User: The target is carbon monoxide dehydrogenase subunit G from Gemmobacter, possibly just one domain of it.

Target sequence: MNEQTVFIAAAPDAVWSALHDPQVLKKAIPGCEEVSRKGPTLFQVKAAVEIAFFRRVVNGTLRLDDEVPGQKMRMEANLRERAKGLVNVTLLPENGGTRVRYTITADVRINIAGLGDFVINRAAQKLGGQFFETIGSEVTKVA

Starting minibinder sequence: MDEEEINLVVIKALYELLKDDFTEEELKYIKDYLEYTKKRVEGKDPGISREEFEKRMKERAKELEKEQ

Predicted complex (target, then binder):
């Protein structure tokens, strides 16, 4: 289990609210064109992906589970019920902002020739880092 | 792992996830794209420049989408 951290210069409540905000999620999810709230902690996601210059829209869901408000949650992303991302998130107050601690596991139920679990999870960790960097940018944006 | 390696991993996963959404001809060109990208990631000589390869792939993708 590899734990990653990122510091966000915003209070934990602001970070928590951003993680539930469809407009912030739309900006943080790669290729995302639409986020629709389906429940308090359930979102439908439409993302555009480009494969060899072919554009396809992929539908998925994001569910926020095991919530302790302002402190921790588990995020479950599902793509076509065949690729799952599980993110455990902890928000810790630090120096007037938030230390975000997270772990990411990718569970892909399809055979991917030439890709082992190590490589898939390393890619998932990088994408997760980009997600939280964008969350941080959105909550600290001066607009 | 650098950006190009991550991109290859994501594209391979999306290919396997979405391959039933593509025609046989589209799958052929996606496999060519994957093979080219793999050669670049491995530091091998793919035989044509990135610019020329991407130009050819963009043109073919447009043609395949028009046929449908």
């Amino acid at each position: 289990m590899n734990e990653q951290t990122v510091f966000i210069a915003a209070a934990p409540d602001a970070v928590w609210s951003a993680l539930h905000d469809p407009q912030v999620l739309k900006k943080a999810i790669p290729g995302c064109e639409e986020v629709s709230r389906k429940g308090p902690t359930l979102f439908q996601v439409k993302a555009a992906v480009e494969i060899a210059f072919f554009r396809r829209v992929v539908n998925g869901t994001l569910r926020l589970d095991d919530e302790v408000p302002g402190q921790k949650m588990r995020m479950e992303a599902n793509l076509r019920e065949r690729a799952k991302g599980l993110v455990n998130v902890t928000l810790l107050p630090e120096n007037g902002g938030t230390r975000v601690r997270y772990t990411i596991t990718a569970d892909v139920r399809i055979n991917i020739a030439g890709l082992g679990d190590f490589v898939i999870n390393r890619a998932a960790q990088k994408l997760g880092g980009q997600f939280f960097e964008t969350i941080g940018s959105e909550v600290t944006k001066v607009a | 792992m650098d950006e190009e390696e991550i991109n290859l991993v994501v594209i391979k996963a999306l290919y396997e996830l979405l391959k039933d959404d593509f025609t046989e001809e589209e799958l052929k060109y996606i496999k060519d794209y994957l093979e080219y990208t793999k050669k670049r990631v491995e530091g091998k000589d793919p035989g044509i420049s990135r610019e020329e390869f991407e130009k050819r792939m963009k043109e073919r993708a447009k043609e395949l989408e028009k046929e449908q």

Expert: All structures and binding outcomes discussed here are computed rather than measured.

User: In the first trial, does swapping the binder's valine 9 to tryptophan gain or lose affinity for the target?

Expert: Neither; predicted affinity is about the same. Val9, in the first helix, rests against the target's Leu115, Val119 and Ala123. Tryptophan gives up Ala123 and reaches target Ile112, Ala113 and Gly114, while the binder's Met1 and Ile6 slip off target Arg122 and Lys126. The gains and losses may cancel. The starting design remains the parent sequence.

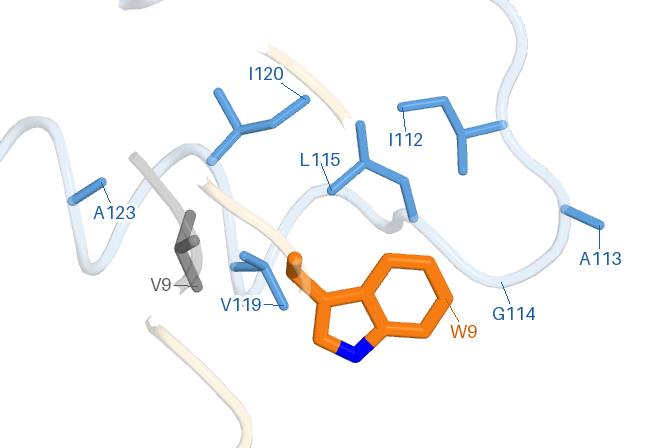
Valine 9 to tryptophan near target Ile112, Leu115, Val119 and Ala123, with the old side chain gray, the new one orange and target residues blue. Only one of the repeated predictions is pictured each time, with dashes for its possible hydrogen bonds; the discussion ignores those that don't recur across predictions.

User: How would binding shift if the binder took on glutamate 26 to lysine?

Expert: It is predicted to strengthen. Glu26, in the second helix, lies against target Phe54 and forms a salt bridge with target Arg56. Lysine keeps the Phe54 contact but puts a positive charge near that arginine, so the local chemistry does not explain the gain. New contacts from binder Ile11 to target Ile51 and binder Leu18 to Arg56 may contribute. Lys26 joins the parent sequence.

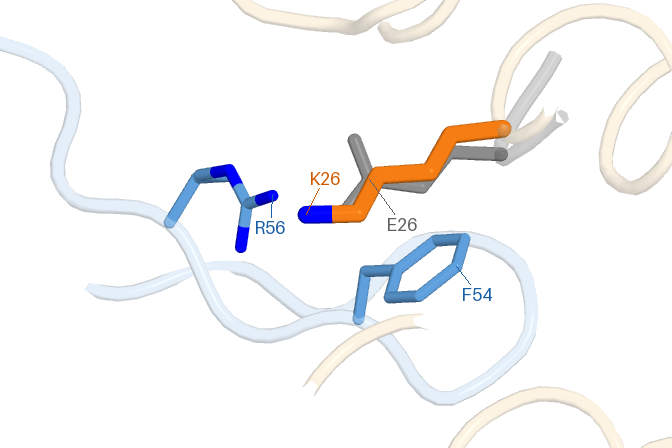
Glutamate 26 to lysine, with target Phe54 and Arg56.

User: Evaluate the effect of glutamate 65 to phenylalanine on affinity.

Expert: Predicted affinity decreases. In the parent sequence, Glu65 in the third helix touches target Phe54 and pairs with target Arg56. Phenylalanine cannot form that salt bridge, which is a plausible cause, but the variant has no reliably modelled position on the target, so its contacts are unknown. Glu65 stays.

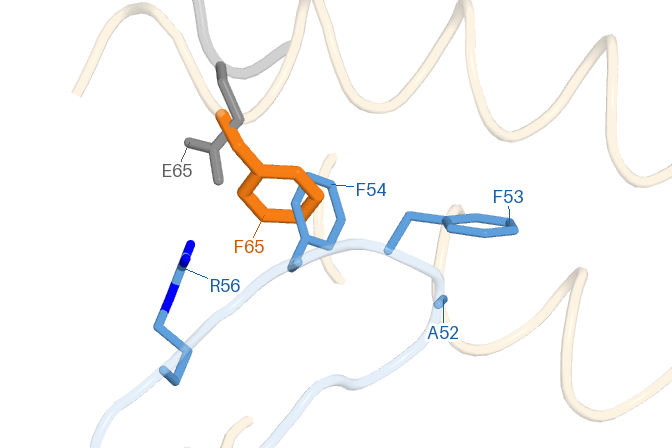
Glutamate 65 to phenylalanine, with the variant laid onto the earlier design's pose beside target Phe53, Phe54 and Arg56.

User: Is binding gained or reduced with glutamate 3 to leucine?

Expert: Neither; it is essentially unchanged in the prediction. Near the start of the first helix, neither side chain makes a lasting contact with the target, so the added hydrophobic surface apparently has nothing to bury against. The swap is dropped.

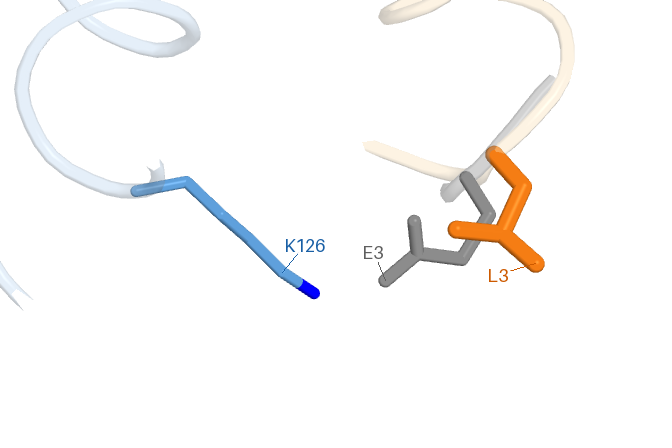
Glutamate 3 to leucine, with target Lys126.

User: True or false: tyrosine 29 to histidine strengthens binding.

Expert: True, predicted binding improves. Both rings, on the second helix, hydrogen-bond to the backbone of target Ala52 and sit against Ala52 and Phe54. The difference is that the binder's neighbouring Ile30 now reaches Ala52 too, so the smaller ring may let the helix settle closer to this target loop. His29 is carried forward.

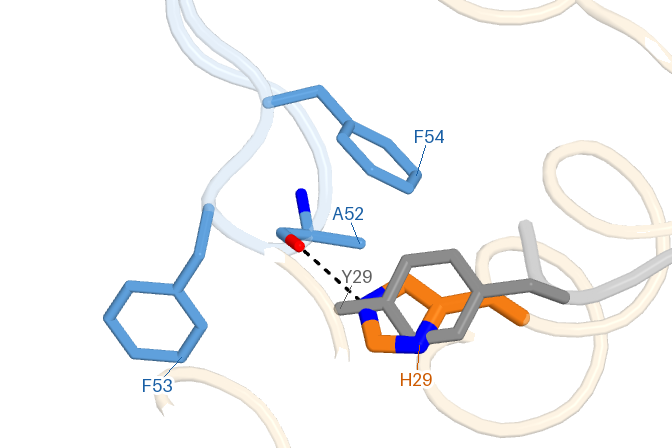
Tyrosine 29 to histidine, with target Ala52, Phe53 and Phe54.

User: Tell me whether a variant with both aspartate 21 to tyrosine and phenylalanine 22 to tryptophan gains or loses affinity.

Expert: It loses predicted affinity. Asp21, at the end of the first helix, has a salt bridge with target Arg80, whereas tyrosine merely leans on it. In the following loop, tryptophan keeps Phe22's contacts with target Ile51, Phe54 and Arg56. Elsewhere, binder Ile11 leaves Ile51 and binder Leu17 leaves Arg80. The lost charge pair or the larger ring could be responsible; this trial cannot separate them. Neither swap is kept.

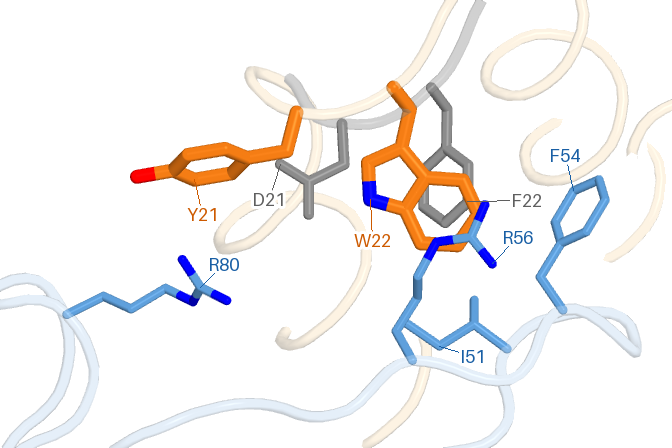
Aspartate 21 to tyrosine and phenylalanine 22 to tryptophan, with target Ile51, Phe54, Arg56 and Arg80.

User: What would lysine 12 to methionine do to binding?

Expert: It would be expected to strengthen it. Lys12, midway along the first helix, touches target Leu115, and methionine adds target Ile112. An uncharged side chain probably suits this oily patch better, even though binder Leu17 loses target Arg82 and binder Ile30 loses target Ala52. Met12 enters the parent sequence.

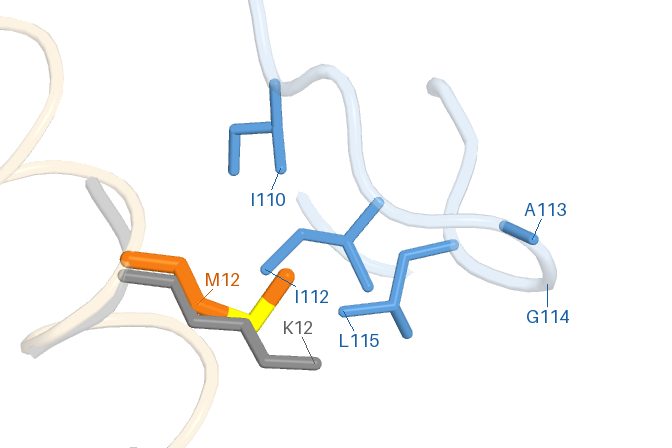
Lysine 12 to methionine, with target Ile110, Ile112 and Leu115.

User: At the same position, evaluate methionine 12 to tyrosine.

Expert: There is no discernible effect on predicted affinity. Tyrosine keeps target Ile112 and trades Leu115 for Ile110. The binder's Leu8 takes over Leu115, and its Glu3 pairs with target Lys126. The patch seems to accept either a flexible hydrophobic chain or an aromatic ring. Met12 remains.

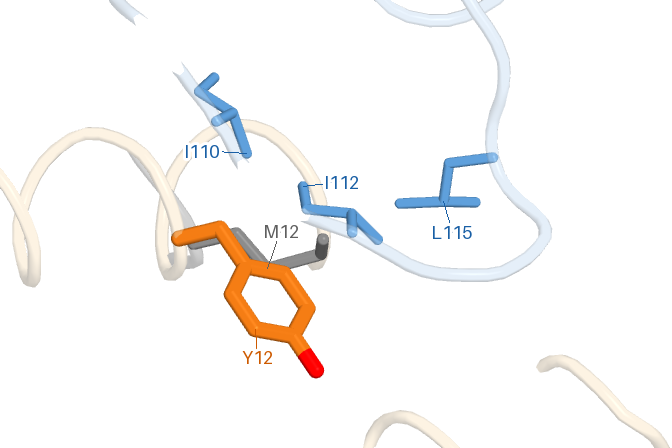
Methionine 12 to tyrosine, with target Ile110, Ile112 and Leu115.

User: Is binding gained or reduced with isoleucine 11 to glutamine?

Expert: Gained, according to the prediction. Ile11, in the first helix, offers only hydrophobic contact with target Ile51. Glutamine hydrogen-bonds to the backbone of target Glu50 and Ala52, where a strand runs into a loop. Its amide probably satisfies backbone groups that isoleucine cannot. Binder Leu18 also picks up target Arg80, and binder Ile30 regains Ala52. Gln11 is adopted.

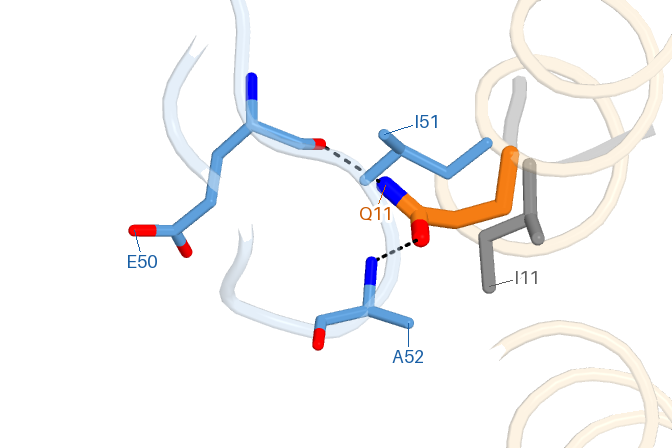
Isoleucine 11 to glutamine, with target Glu50, Ile51 and Ala52.

User: True or false: leucine 17 to alanine strengthens binding.

Expert: False; predicted binding is essentially unchanged. Leu17, in the first helix, touches target Leu79 and Arg80, and alanine keeps only Leu79. Near the binder's N-terminus, Asp2 and Glu5 form salt bridges with target Lys126 and Arg122, and Ile6 replaces Met1 against target Ala123. These shifts may offset the lost bulk. The parent sequence is unchanged.

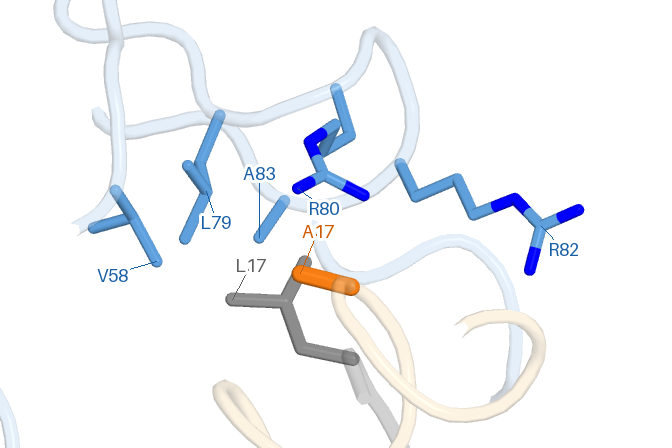
Leucine 17 to alanine, with target Leu79, Arg80 and Arg82.

User: Does the valine 9 to alanine variant gain or lose affinity?

Expert: Neither; computed affinity holds about level. In the current parent sequence, Val9 touches target Leu115 and Ala123, while alanine meets Val119 and Ile120 on the target's helix. One hydrophobic contact patch is exchanged for another, and as with tryptophan, size alone seems to matter little here. The swap is not kept from this trial.

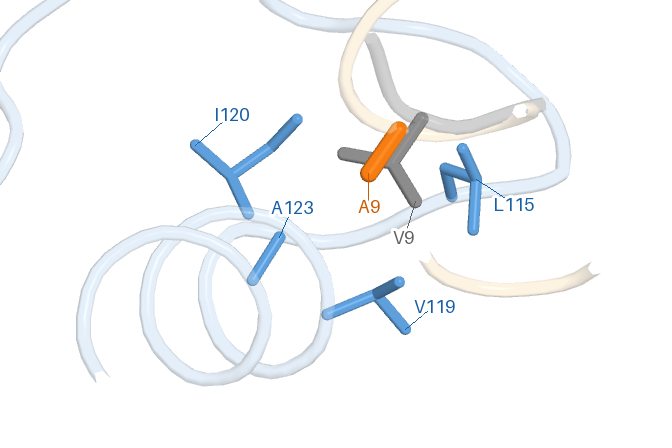
Valine 9 to alanine, with target Leu115, Val119, Ile120 and Ala123.

User: How would binding shift with lysine 58 to phenylalanine?

Expert: It is not expected to shift. Lys58, in the third helix, lies against target Phe53, and phenylalanine does the same without finding another partner. The hydrocarbon part of lysine may already cover that ring well enough. Lys58 stays.

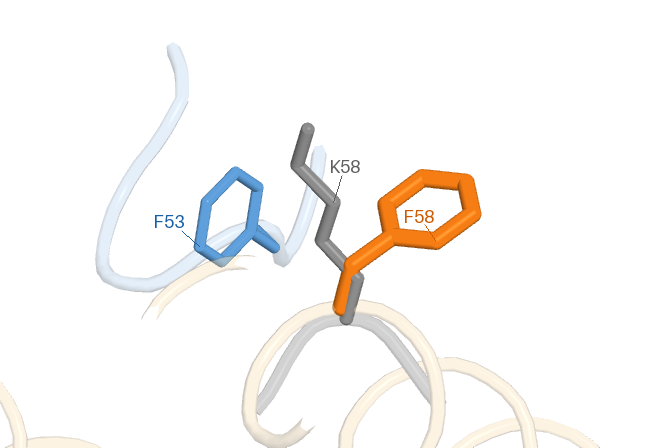
Lysine 58 to phenylalanine, with target Phe53.

User: Evaluate valine 9 to alanine and leucine 17 to alanine together.

Expert: Predicted affinity increases, although neither swap helps alone. As before, Ala9 moves from target Leu115 and Ala123 to Val119 and Ile120, and Ala17 keeps target Leu79 while losing Arg80. Binder Glu5 gains a salt bridge with target Arg122, and binder Glu16 reaches target Val108. The positions are about two turns apart on one face of the first helix, so trimming both may let it seat more closely. Both alanines join the parent sequence.

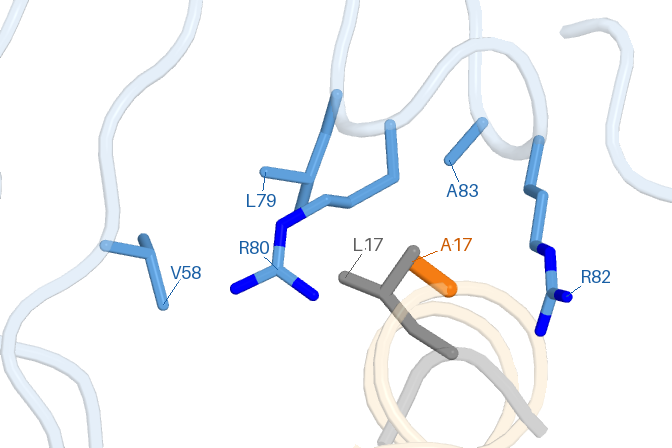
Leucine 17 to alanine in the double variant, with target Leu79, Arg80 and Arg82.

User: Is binding gained or reduced with leucine 34 to aspartate?

Expert: Reduced, and by a large margin in the prediction. Leu34, in the second helix, only grazes target Ile112, and aspartate makes no lasting target contact. So small a change in contacts does not explain the drop. The leucine may support the binder's own fold, which a short, charged side chain could disrupt. Leu34 is retained.

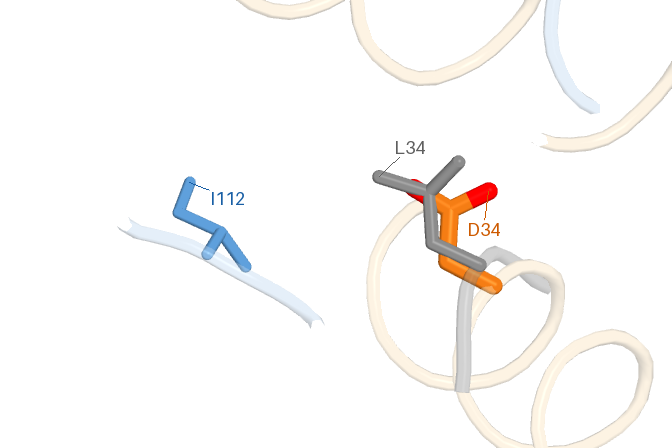
Leucine 34 to aspartate, with target Ile112.

User: True or false: lysine 19 to glutamine strengthens binding.

Expert: False; modelled binding is about the same. Both side chains, late in the first helix, just brush target Arg82, so there is probably little repulsion for the neutral one to relieve. Binder Ile6 adds a contact with target Leu127, with no evident benefit. Lys19 stays.

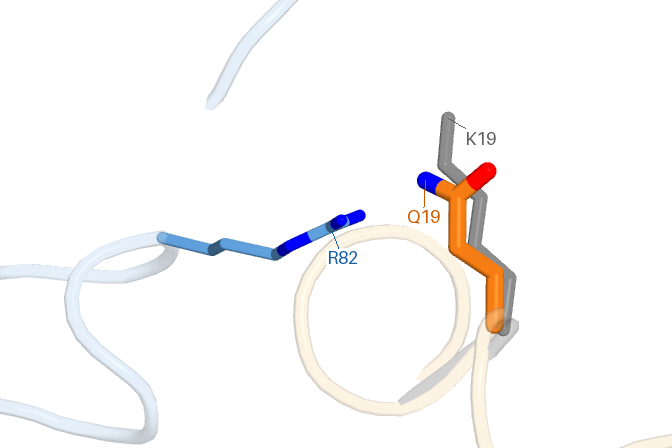
Lysine 19 to glutamine, with target Arg82.

User: Tell me whether phenylalanine 22 to leucine gains or loses affinity.

Expert: It is predicted to lose affinity. From the loop between the first two helices, Phe22 nestles against target Ile51, Phe54 and Arg56. Leucine only skims Arg56, and binder Leu18 also loses target Arg80. Leucine is probably too small to span the site. The earlier tryptophan keeps these partners but comes with a second swap, so its own effect is unknown. Phe22 is kept.

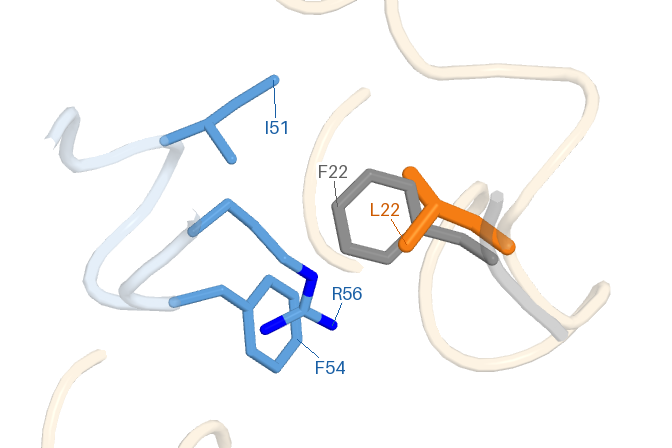
Phenylalanine 22 to leucine, with target Ile51, Phe54 and Arg56.

User: How would binding change with lysine 26 to phenylalanine?

Expert: It is predicted to weaken. Phenylalanine still touches target Phe54 and removes the like charge near target Arg56, but binder Ile30 loses Phe54 and binder Glu65 loses its salt bridge with Arg56. A new hydrogen bond from binder Glu16 to the backbone of target Asn111, and firmer contact between binder Leu34 and target Ile112, apparently do not compensate. Since lysine also outperforms glutamate, this position may matter through how it accommodates its neighbours. Lys26 remains.

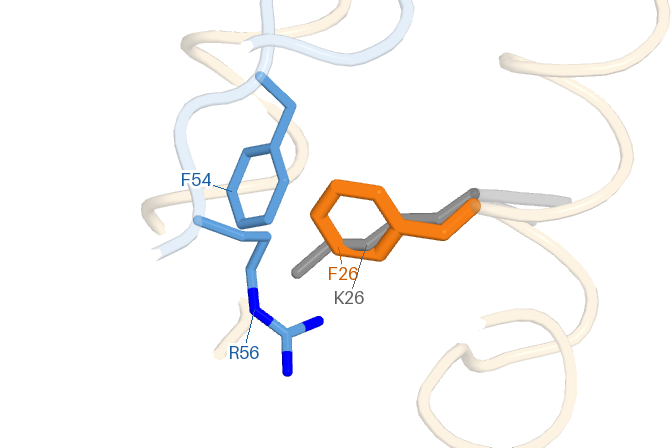
Lysine 26 to phenylalanine, with target Phe54 and Arg56.

User: Evaluate the effect of isoleucine 6 to alanine.

Expert: Computed affinity decreases. Ile6, early in the first helix, rests against target Lys126, whereas alanine scarcely reaches target Ala123. Binder Glu3 gains a salt bridge with Lys126, but that seems a poor substitute for the lost hydrophobic packing. Ile6 stays.

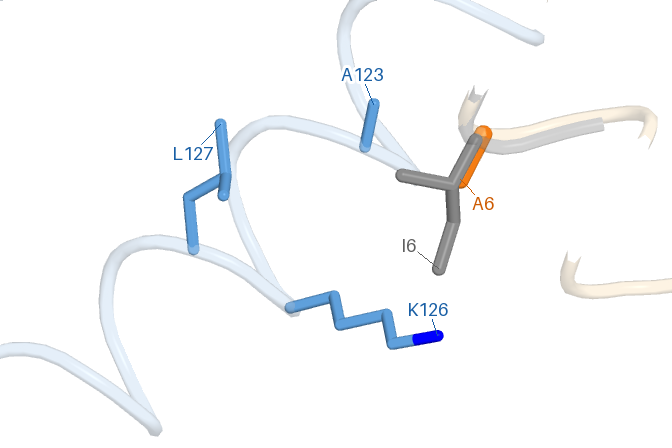
Isoleucine 6 to alanine, with target Ala123, Lys126 and Leu127.

User: Which design is best overall, and what does this target want from a binder?

Expert: The best is the parent sequence carrying Ala9, Gln11, Met12, Ala17, Lys26 and His29. It is predicted to bind far better than the starting design, with a confidently modelled interface.

Final sequence: MDEEEINLAVQMALYEALKDDFTEEKLKHIKDYLEYTKKRVEGKDPGISREEFEKRMKERAKELEKEQ

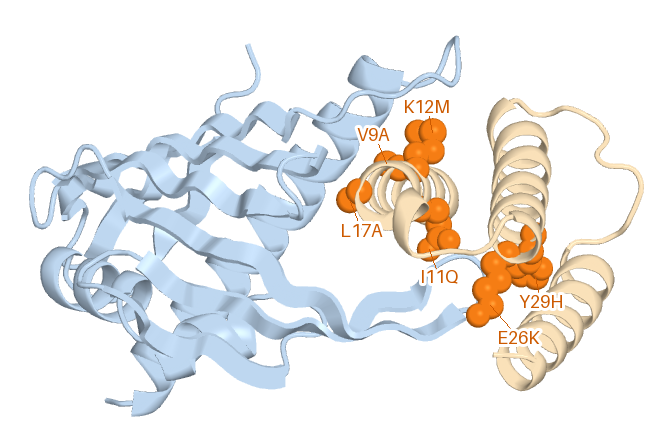
The whole final complex, with the target pale blue, the binder pale orange and side chains that differ from the start as orange spheres.

The predictions favor enclosing the target's hydrophobic stretch from Ile51 to Phe54. The binder does this with Leu14, Phe22, Ile30 and Tyr33, plus the third helix from Glu54 to Glu65, though many of these positions are untested. An aromatic ring at 22 is preferred over leucine, and lysine does best of the residues tried at 26. Polar groups are favored where they meet target backbone, with glutamine at 11 and histidine at 29.

Along the binder's first helix, the predictions favor hydrophobic bulk at 6 against target Lys126, methionine or tyrosine at 12 against target Ile112, and alanines at 9 and 17 as a pair. Around the edge, binder Glu5, Asp20, Asp21 and Glu65 pair with target Arg122, Arg82, Arg80 and Arg56, respectively, although position 26 shows that a salt bridge is not always the better choice.

Added hydrophobic bulk at binder positions 3, 9 and 58 brings no predicted gain. The predictions argue against shrinking Ile6 or Phe22, placing phenylalanine at 26 or 65, combining Tyr21 with Trp22 and, most strongly, replacing Leu34 with aspartate.